# Fitting a minibinder to a bacterial ferredoxin-type protein

The target is a bacterial 4Fe-4S ferredoxin-type domain-containing protein: MSKKPLRPPGASKEVDFISSCIRCSKCAQVCPYKSIKIASLFDGITIMGTPVIKARDIPCYLCMKCPPVCPSGALNRKLRNKKDVRMGTARINKKECLAWQGTLCRSCYQSCPIFDEAIKMDNELRPVVDEKKCVGCGICENVCPVEPAAIVVVTGGR

The starting design is an 83-residue minibinder: QLHVTIFFRRAPKDPNRVKAIIELFPDPKRKGFGTANIDLSKYSDDTPLTFTVDGYSMPVKVRDIREALRKRKPIDIPEENIN

This is the structural model for those sequences.
Amino acid sequence: MSKKPLRPPGASKEVDFISSCIRCSKCAQVCPYKSIKIASLFDGITIMGTPVIKARDIPCYLCMKCPPVCPSGALNRKLRNKKDVRMGTARINKKECLAWQGTLCRSCYQSCPIFDEAIKMDNELRPVVDEKKCVGCGICENVCPVEPAAIVVVTGGR
Amino acid sequence: QLHVTIFFRRAPKDPNRVKAIIELFPDPKRKGFGTANIDLSKYSDDTPLTFTVDGYSMPVKVRDIREALRKRKPIDIPEENIN
């Protein structure tokens, strides 16, 4: 099974999302940051036409404009509070993370919109993700100074 | 002592697109973080680009940005070079 894409906030589980999304692009049109891209044929025939976020390029900034415009309910139209967003979970590759390898860096911590809850700095100034608080927006992935990013949003268990 | 660290990384699919991540230390008010996007194809090596964070500004030559990218190391700017 191919890697599951990161979906806009409020998306149902991937199997249900694919069947319920009518591929209208309204979510992408309303996004003020142009974070939502429309999957092409090269992204896979089953997801073609559906909304995806490539956080390394442009993450979700949690403006919450897209769920209420979804006509089919593939995005939960009742979702309002950014802290209730569950797009995925940030995971840190400690071997690639500058802070875990001893270099001063806190970019993910400083940029996180669920500040000092979803990402905390431990006593050795290393970032730690609280998976229960993380909303999966991808801002941390976007600002990570290493390439490829040491912190990435994964969509497993969706 | 005040200093700024600027990390640079290339965009995944365009080597001329560069993201700068700017961190001010110390930062007690949490205003000392910023990002900037740069199109390096627009500039010669001697062009100074100005980065800002929390009202401070720091010029950095494009040559030094290319070197930081090549070496995969940040640029540390001490207080005397911050305006």
């Amino acid at each position: 099974m191919s890697k599951k894409p990161l979906r806009p906030p409020g998306a149902s589980k991937e199997v249900d999302f694919i069947s319920s999304c009518i591929r209208c692009s309204k979510c992408a049109q309303v996004c003020p940051y142009k974070s939502i891209k429309i999957a092409s044929l090269f992204d896979g025939i089953t997801i073609m036409g559906t909304p995806v976020i490539k956080a390394r390029d442009i993450p979700c900034y949690l403006c919450m404009k897209c769920p209420p415009v979804c006509p089919s309910g593939a995005l939960n139209r009742k979702l309002r509070n950014k802290k209730d967003v569950r797009m995925g979970t940030a995971r840190i590759n400690k071997k690639e993370c500058l802070a875990w390898q001893g270099t001063l860096c806190r970019s993910c911590y400083q940029s996180c919109p669920i500040f000092d809850e979803a990402i905390k700095m431990d006593n050795e100034l290393r970032p730690v993700v609280d998976e229960k608080k993380c909303v999966g927006c991808g801002i941390c992935e976007n600002v990570c100074p290493v390439e490829p990013a040491a912190i990435v949003v994964v969509t497993g268990g969706r | 002592q005040l200093h700024v660290t600027i990390f640079f990384r290339r965009a995944p699919k365009d080597p001329n697109r560069v993201k700068a991540i700017i961190e001010l230390f110390p930062d007690p008010k949490r205003k000392g973080f910023g990002t900037a996007n740069i199109d390096l194809s627009k500039y010669s090596d001697d062009t100074p680009l100005t980065f800002t964070v929390d009202g401070y500004s720091m010029p950095v030559k494009v040559r030094d940005i290319r070197e930081a990218l090549r070496k995969r190391k940040p640029i540390d700017i001490p207080e005397e070079n911050i305006n």

The site combines nonpolar target residues (Leu98, Leu104, Val143, Pro145) with polar ones (Ser107, Gln110, Asn142) and the charged Arg56, Asp57 and Arg106. The binder meets it with three strands and nearby loops. All structures and outcomes here are computed, and none has been confirmed by experiment. Each variant is made from the running best, initially the starting design, and compared with it.

## The first two strands and their loops

Which way does binding move with Glu23 to Gln and Arg30 to Met? It is predicted to stay about level, so the starting design remains. Gln23 gives up a salt bridge to target Arg106 but hydrogen-bonds to its backbone, while residue 30 shifts from target Phe115 to Tyr109 and Gln110. The gains and losses may cancel.

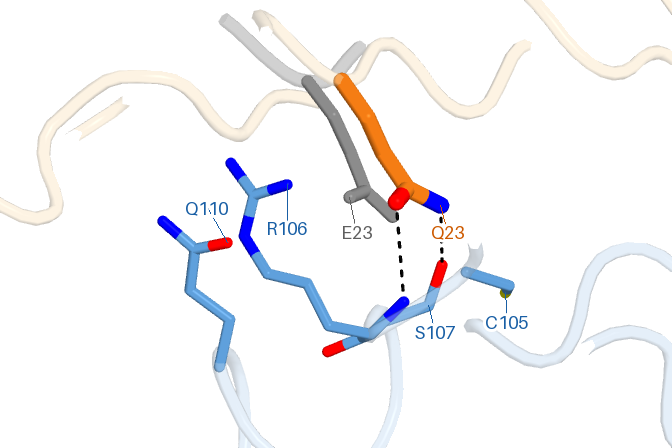
Glu23 to Gln, with the old side chain gray, the new one orange, and target Cys105, Arg106, Ser107 and Gln110 blue. Here and below, any dashes link polar atoms that lie close in one sampled model; only those that persist from model to model count as bonds in the text.

What is the effect of Arg9 to Ser with Glu23 to Phe? Predicted binding suffers badly. Arg9 lay against target Arg56 and Pro145 and hydrogen-bonded to the backbone of Asn142 and Cys144, while Glu23 held target Arg106 and Ser107. The variant cannot be placed reliably. Serine may be too short to stand in for arginine, but either replacement could be responsible.

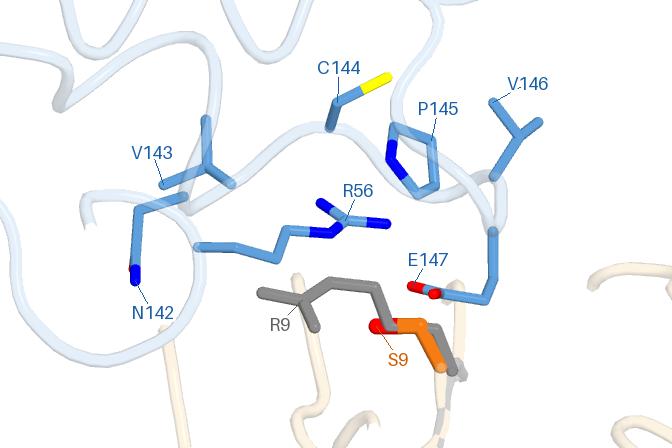
Arg9 to Ser, laid onto the earlier pose near target Arg56, Asn142 and Pro145.

Suppose Arg9 goes to Gln and Lys19 to Asn: is binding predicted to drop? Yes, steeply. Both original side chains hydrogen-bonded to target Asn142. Shorter, neutral amides may not reach it, though there is no dependable pose to check.

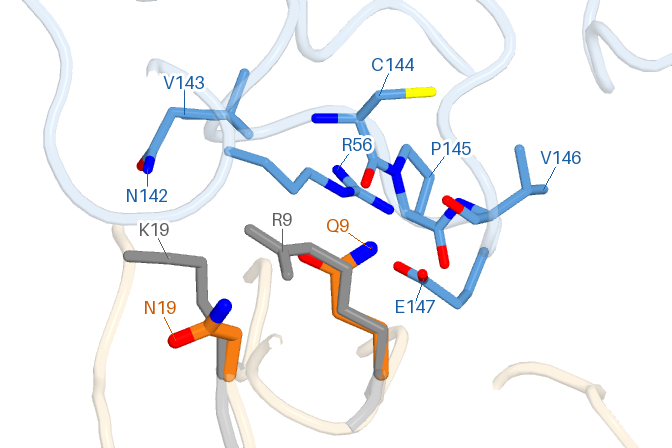
Arg9 to Gln and Lys19 to Asn, laid onto the earlier pose near target Arg56 and Asn142.

Where do Phe8 to Val and Arg9 to Asp take binding? Far downward in the prediction, with the binder's placement uncertain. Phe8 only grazed target Pro145, though it may support the binder's fold. Aspartate cannot donate the hydrogen bonds that Arg9 offered the target backbone, a plausible cost.

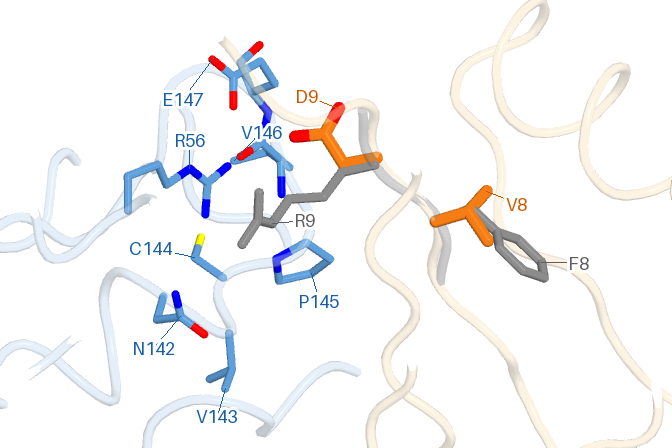
Phe8 to Val and Arg9 to Asp, laid onto the earlier pose beside target Arg56, Asn142 and Pro145.

How do Lys13 to Ser and Leu24 to Val affect binding? It is predicted to improve, and this variant becomes the running best. Residue 13 has no stable target contact before or after, and residue 24 keeps its backbone hydrogen bond to target Arg106. Binder Arg9 trades its contacts with target Cys144 and Pro145 for a bond to the backbone of Arg56. None of this clearly explains the gain.

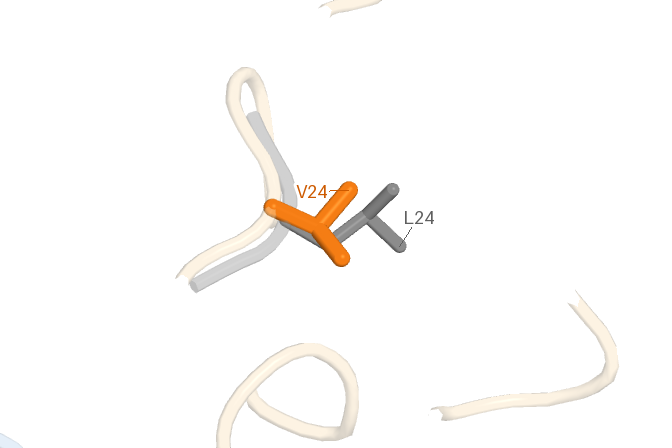
Leu24 to Val, with no target residue close enough to be drawn.

## The aromatic contacts and their neighbours

If Phe25 goes to Glu and Phe33 to Tyr, is binding expected to fall? Yes, it is. Phe25 rested on target Leu104 and Arg106, and Phe33 on target Ser107, Gln110, Ser111 and Val143. A charge beside the leucine or an extra hydroxyl at 33 may fit poorly, but the new pose is uncertain.

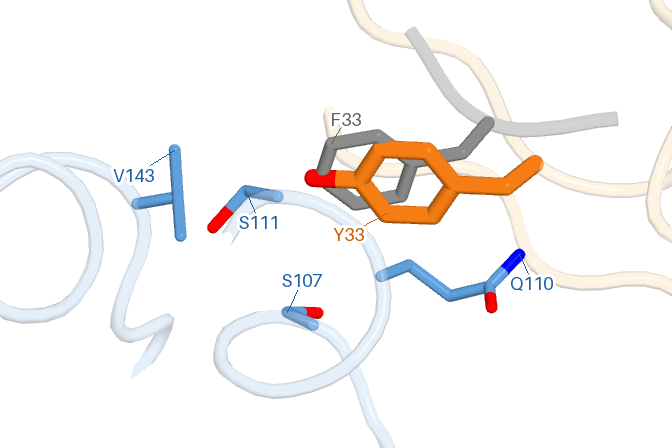
Phe33 to Tyr among target Ser107, Gln110, Ser111 and Val143.

In which direction do Lys19 to Thr and Arg30 to Asp move binding? Sharply down, by prediction. In the running best, Lys19 only brushes target Asn142, while Arg30 touches target Phe115 and bonds to the backbone of Gln110. Losing their reach or positive charge may matter, although no trustworthy pose emerges.

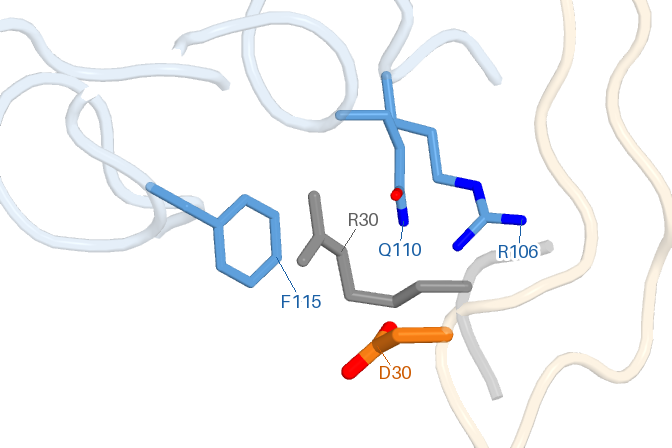
Arg30 to Asp near target Arg106, Gln110 and Phe115.

What do Phe7 to Tyr and Phe25 to Asp do to binding? They weaken it in the model. Tyr7 keeps the ring's contacts with target Leu98 and Pro145, loses Cys105 and adds a hydrogen bond to the backbone of Leu104. Asp25 lets go of target Leu104 and Arg106, which seems the likelier cause.

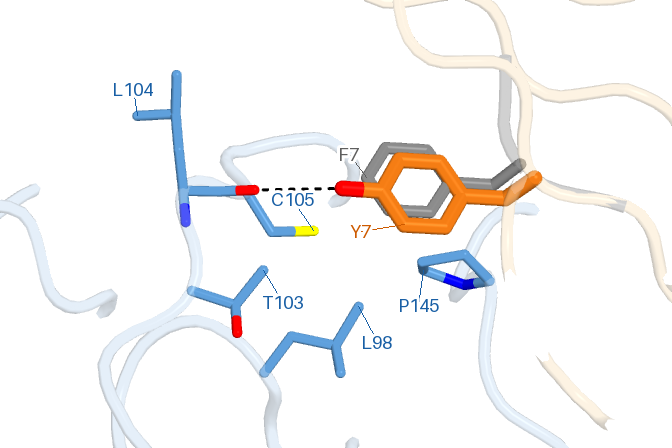
Phe7 to Tyr beside target Leu98, Leu104, Cys105 and Pro145.

## Around target Arg56, Asn142 and Gln110

With Arg9 to Tyr and Lys19 to Leu, is binding predicted to drop? Yes, by a wide margin, and the binder finds no convincing position. Leucine's side chain cannot hydrogen-bond to target Asn142, and a rigid tyrosine may be unable to bridge the backbones of target Arg56 and Asn142 as Arg9 does.

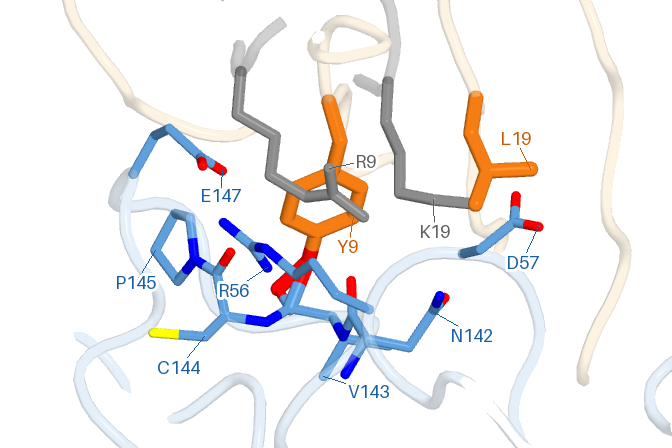
Arg9 to Tyr and Lys19 to Leu near target Arg56, Asp57 and Asn142.

Which way does binding go with Arg9 to His and Arg30 to Leu? It stays roughly flat in the prediction, so the running best stands. His9 still hydrogen-bonds to target Arg56 and Asn142, perhaps preserving arginine's bridging role. Leu30 loses target Phe115 but bonds to Gln110 through its own backbone. Elsewhere the binder gains contacts with target Asp57 and sheds some packing.

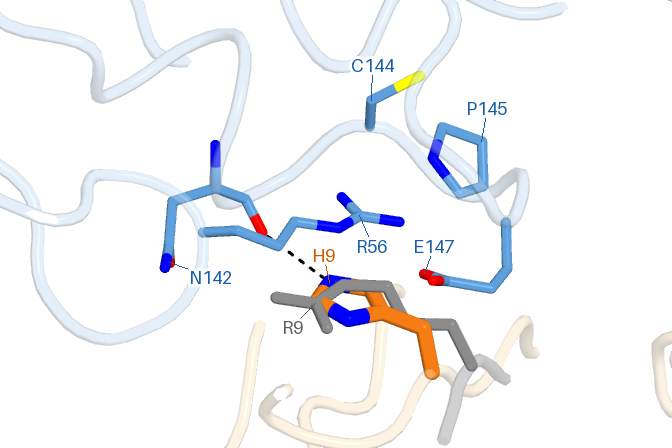
Arg9 to His beside target Arg56, Asn142 and Pro145.

How does binding respond to Arg9 to Tyr with Lys19 to Thr? It is predicted to suffer greatly. Threonine is polar but probably too short to reach target Asn142, and tyrosine again displaces the bridging Arg9. With the pose unresolved, both remain suspects.

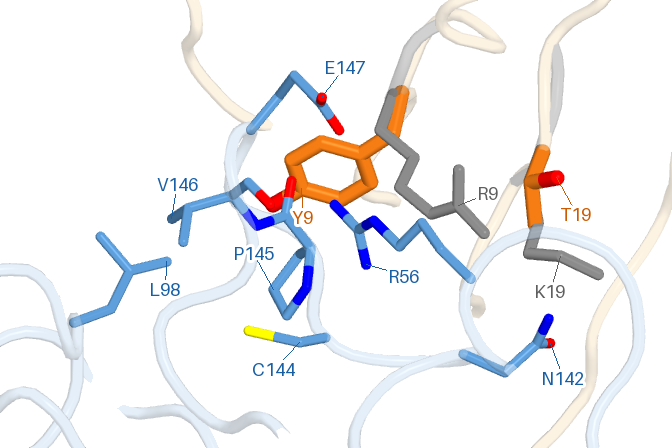
Arg9 to Tyr and Lys19 to Thr, laid onto the earlier pose near target Arg56 and Asn142.

Assume Arg30 goes to Met and Phe33 to Ser: does predicted binding fall? Yes, a long way, leaving no reliable pose. Met30 was tolerated in an earlier pairing, so suspicion falls on Ser33, which is too small to cover the ring's patch on target Ser107, Gln110, Ser111 and Val143.

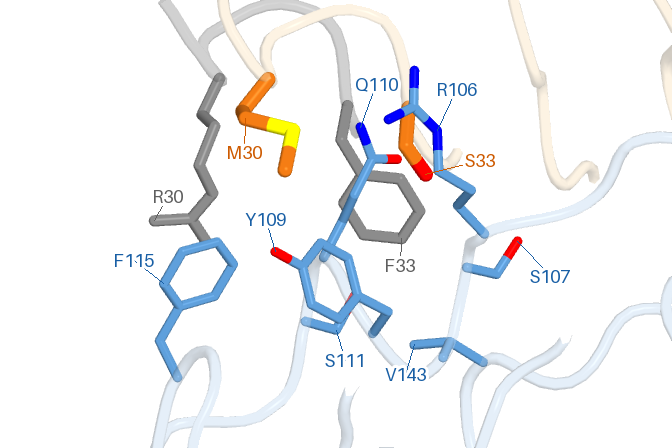
Arg30 to Met and Phe33 to Ser near target Ser107, Gln110, Phe115 and Val143.

## The target's Arg106 loop and the periphery

Where does binding head with Glu23 to Gln and Phe25 to Asn? Upward in the prediction, and both replacements are carried forward. Gln23 exchanges hydrogen bonds with target Ser107 for bonds to the backbone of Leu104 and Arg106. Asn25 still touches target Leu104 and now hydrogen-bonds to Arg106, which also gains a salt bridge from binder Asp27. Binder Pro12 and Ser13 pick up target Asp57. Neutral amides seem to suit this loop, though neither earns the credit alone.

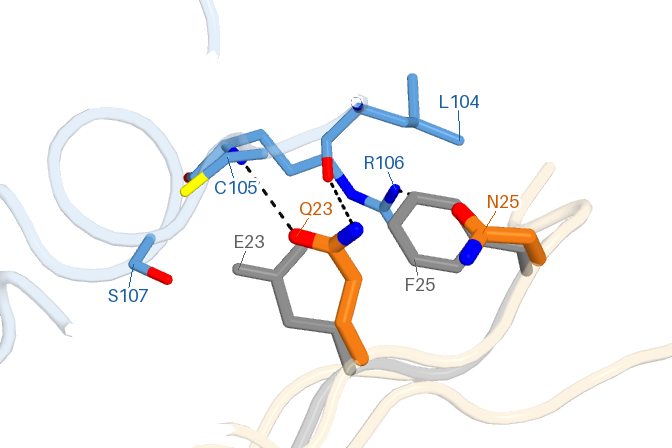
Glu23 to Gln and Phe25 to Asn against target Leu104, Cys105, Arg106 and Ser107.

What effect do the binder's Ser57 to Thr and Asp76 to Gln have? Predicted binding is essentially unaltered, and neither is kept. Neither position holds a lasting contact with the target before or after, and losing hydrogen bonds from binder Gln23 and Arg72 has little apparent cost.

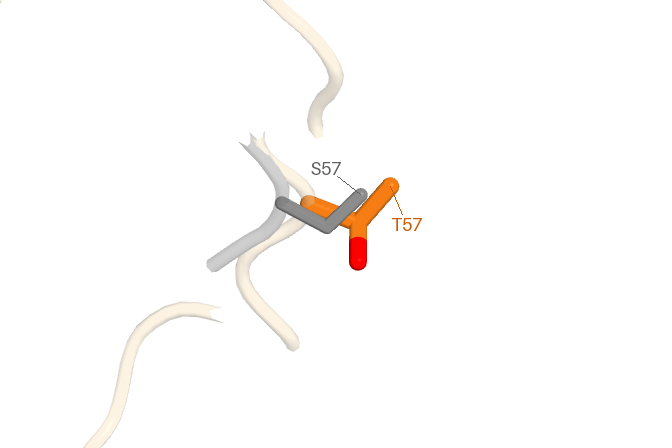
Binder Ser57 to Thr, with no target residue near enough to be drawn.

Given Lys19 to Thr and Asn25 to Glu, is binding expected to drop? Yes, heavily. Thr19 loses the hydrogen bond to target Asn142. Glu25 forms a salt bridge with target Arg106 but leaves Leu104, and binder Arg72 releases target Glu147. The new charge pair apparently cannot offset these losses.

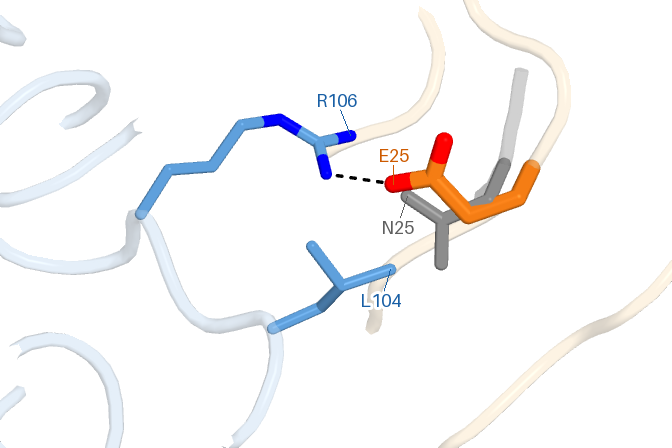
Asn25 to Glu beside target Leu104 and Arg106.

Which way do the binder's Tyr56 to Arg and Arg72 to Lys move binding? Up, in the model, making this the running best. Binder position 56 has no persistent target contact in either form, and Lys72 loses arginine's bond to the backbone of target Glu147. The contacts do not explain the improvement.

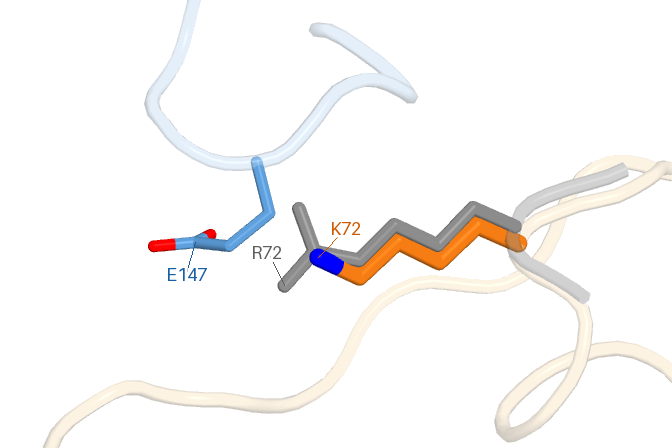
Arg72 to Lys near target Glu147.

## The surface around target Pro145 and Cys105

How does binding fare with Arg9 to Leu and Ile21 to Leu? It is predicted to be far weaker, with no well-defined pose. Leu9 lacks the groups that hydrogen-bonded to target Arg56 and Asn142. Different branching at 21 may also disturb the fit isoleucine had against target Val143 and Pro145.

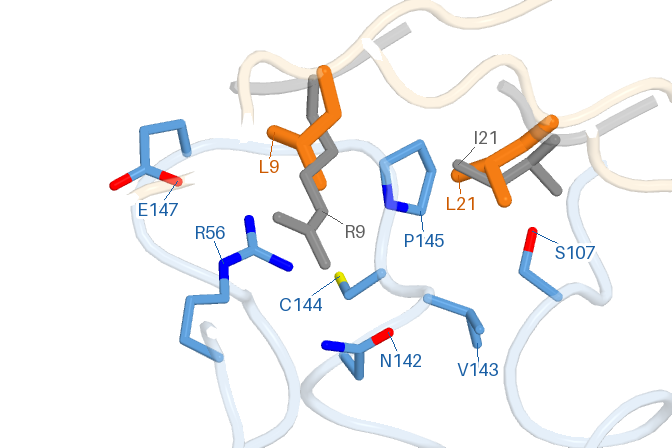
Arg9 to Leu and Ile21 to Leu near target Arg56, Asn142, Val143 and Pro145.

Suppose Phe7 goes to Tyr and Gln23 to Phe: is binding predicted to drop? No, it is predicted to rise, and both are kept. Tyr7 retains target Leu98 and Pro145. Phe23 gives up glutamine's hydrogen bonds to lie across target Cys105, Arg106 and Ser107, while binder Thr35 gains target Val143. Broader packing may outweigh the lost bonds. Both replacements appeared earlier in losing variants, suggesting that their partners or surroundings caused those losses.

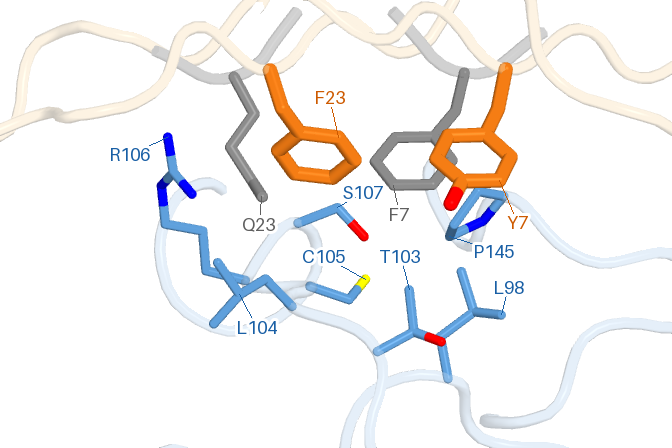
Phe7 to Tyr and Gln23 to Phe with target Leu98, Cys105, Arg106, Ser107 and Pro145.

## The whole interface

That variant is the overall best, with a confidently modelled interface and far better predicted binding than the start. It carries Tyr7, Ser13, Phe23, Val24, Asn25, Arg56 and Lys72: QLHVTIYFRRAPSDPNRVKAIIFVNPDPKRKGFGTANIDLSKYSDDTPLTFTVDGRSMPVKVRDIREALRKKKPIDIPEENIN

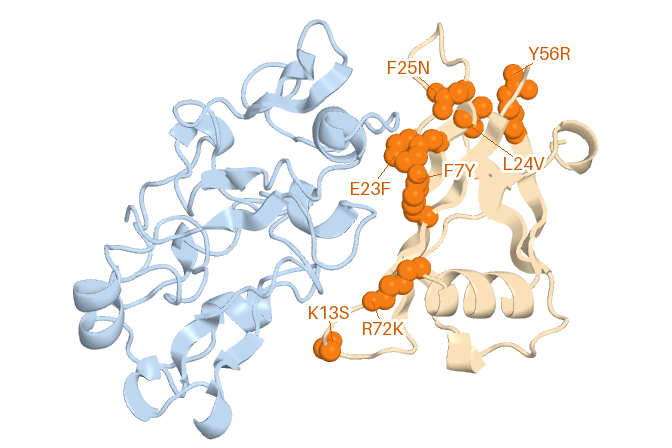
The final complex, with the target pale blue, the binder pale orange and side chains that differ from the start as orange spheres.

Because replacements came in pairs, preferences at single positions are inferences. The predictions favor hydrogen-bond donors facing target Arg56 and Asn142: arginine at binder position 9, despite the like charge nearby, and lysine at 19. Histidine appears tolerable at 9, but every other variant altering either position fares far worse.

For packing, they favor aromatic rings at 7 (on target Leu98 and Pro145), 23 (along target Cys105 to Ser107) and 33 (on target Ser107 and Gln110), with Phe33 and Ile21 left as they are. Around these, binder Asn25, Asp27 and the Val24 backbone hold target Arg106, while binder Pro12 and Ser13 meet target Asp57. Position 30 seems able to accept methionine or leucine.

The predictions argue against shrinking Phe33, shortening Lys19, or placing an acid at 9, 25 or 30, even where a nearby target arginine makes a salt bridge tempting.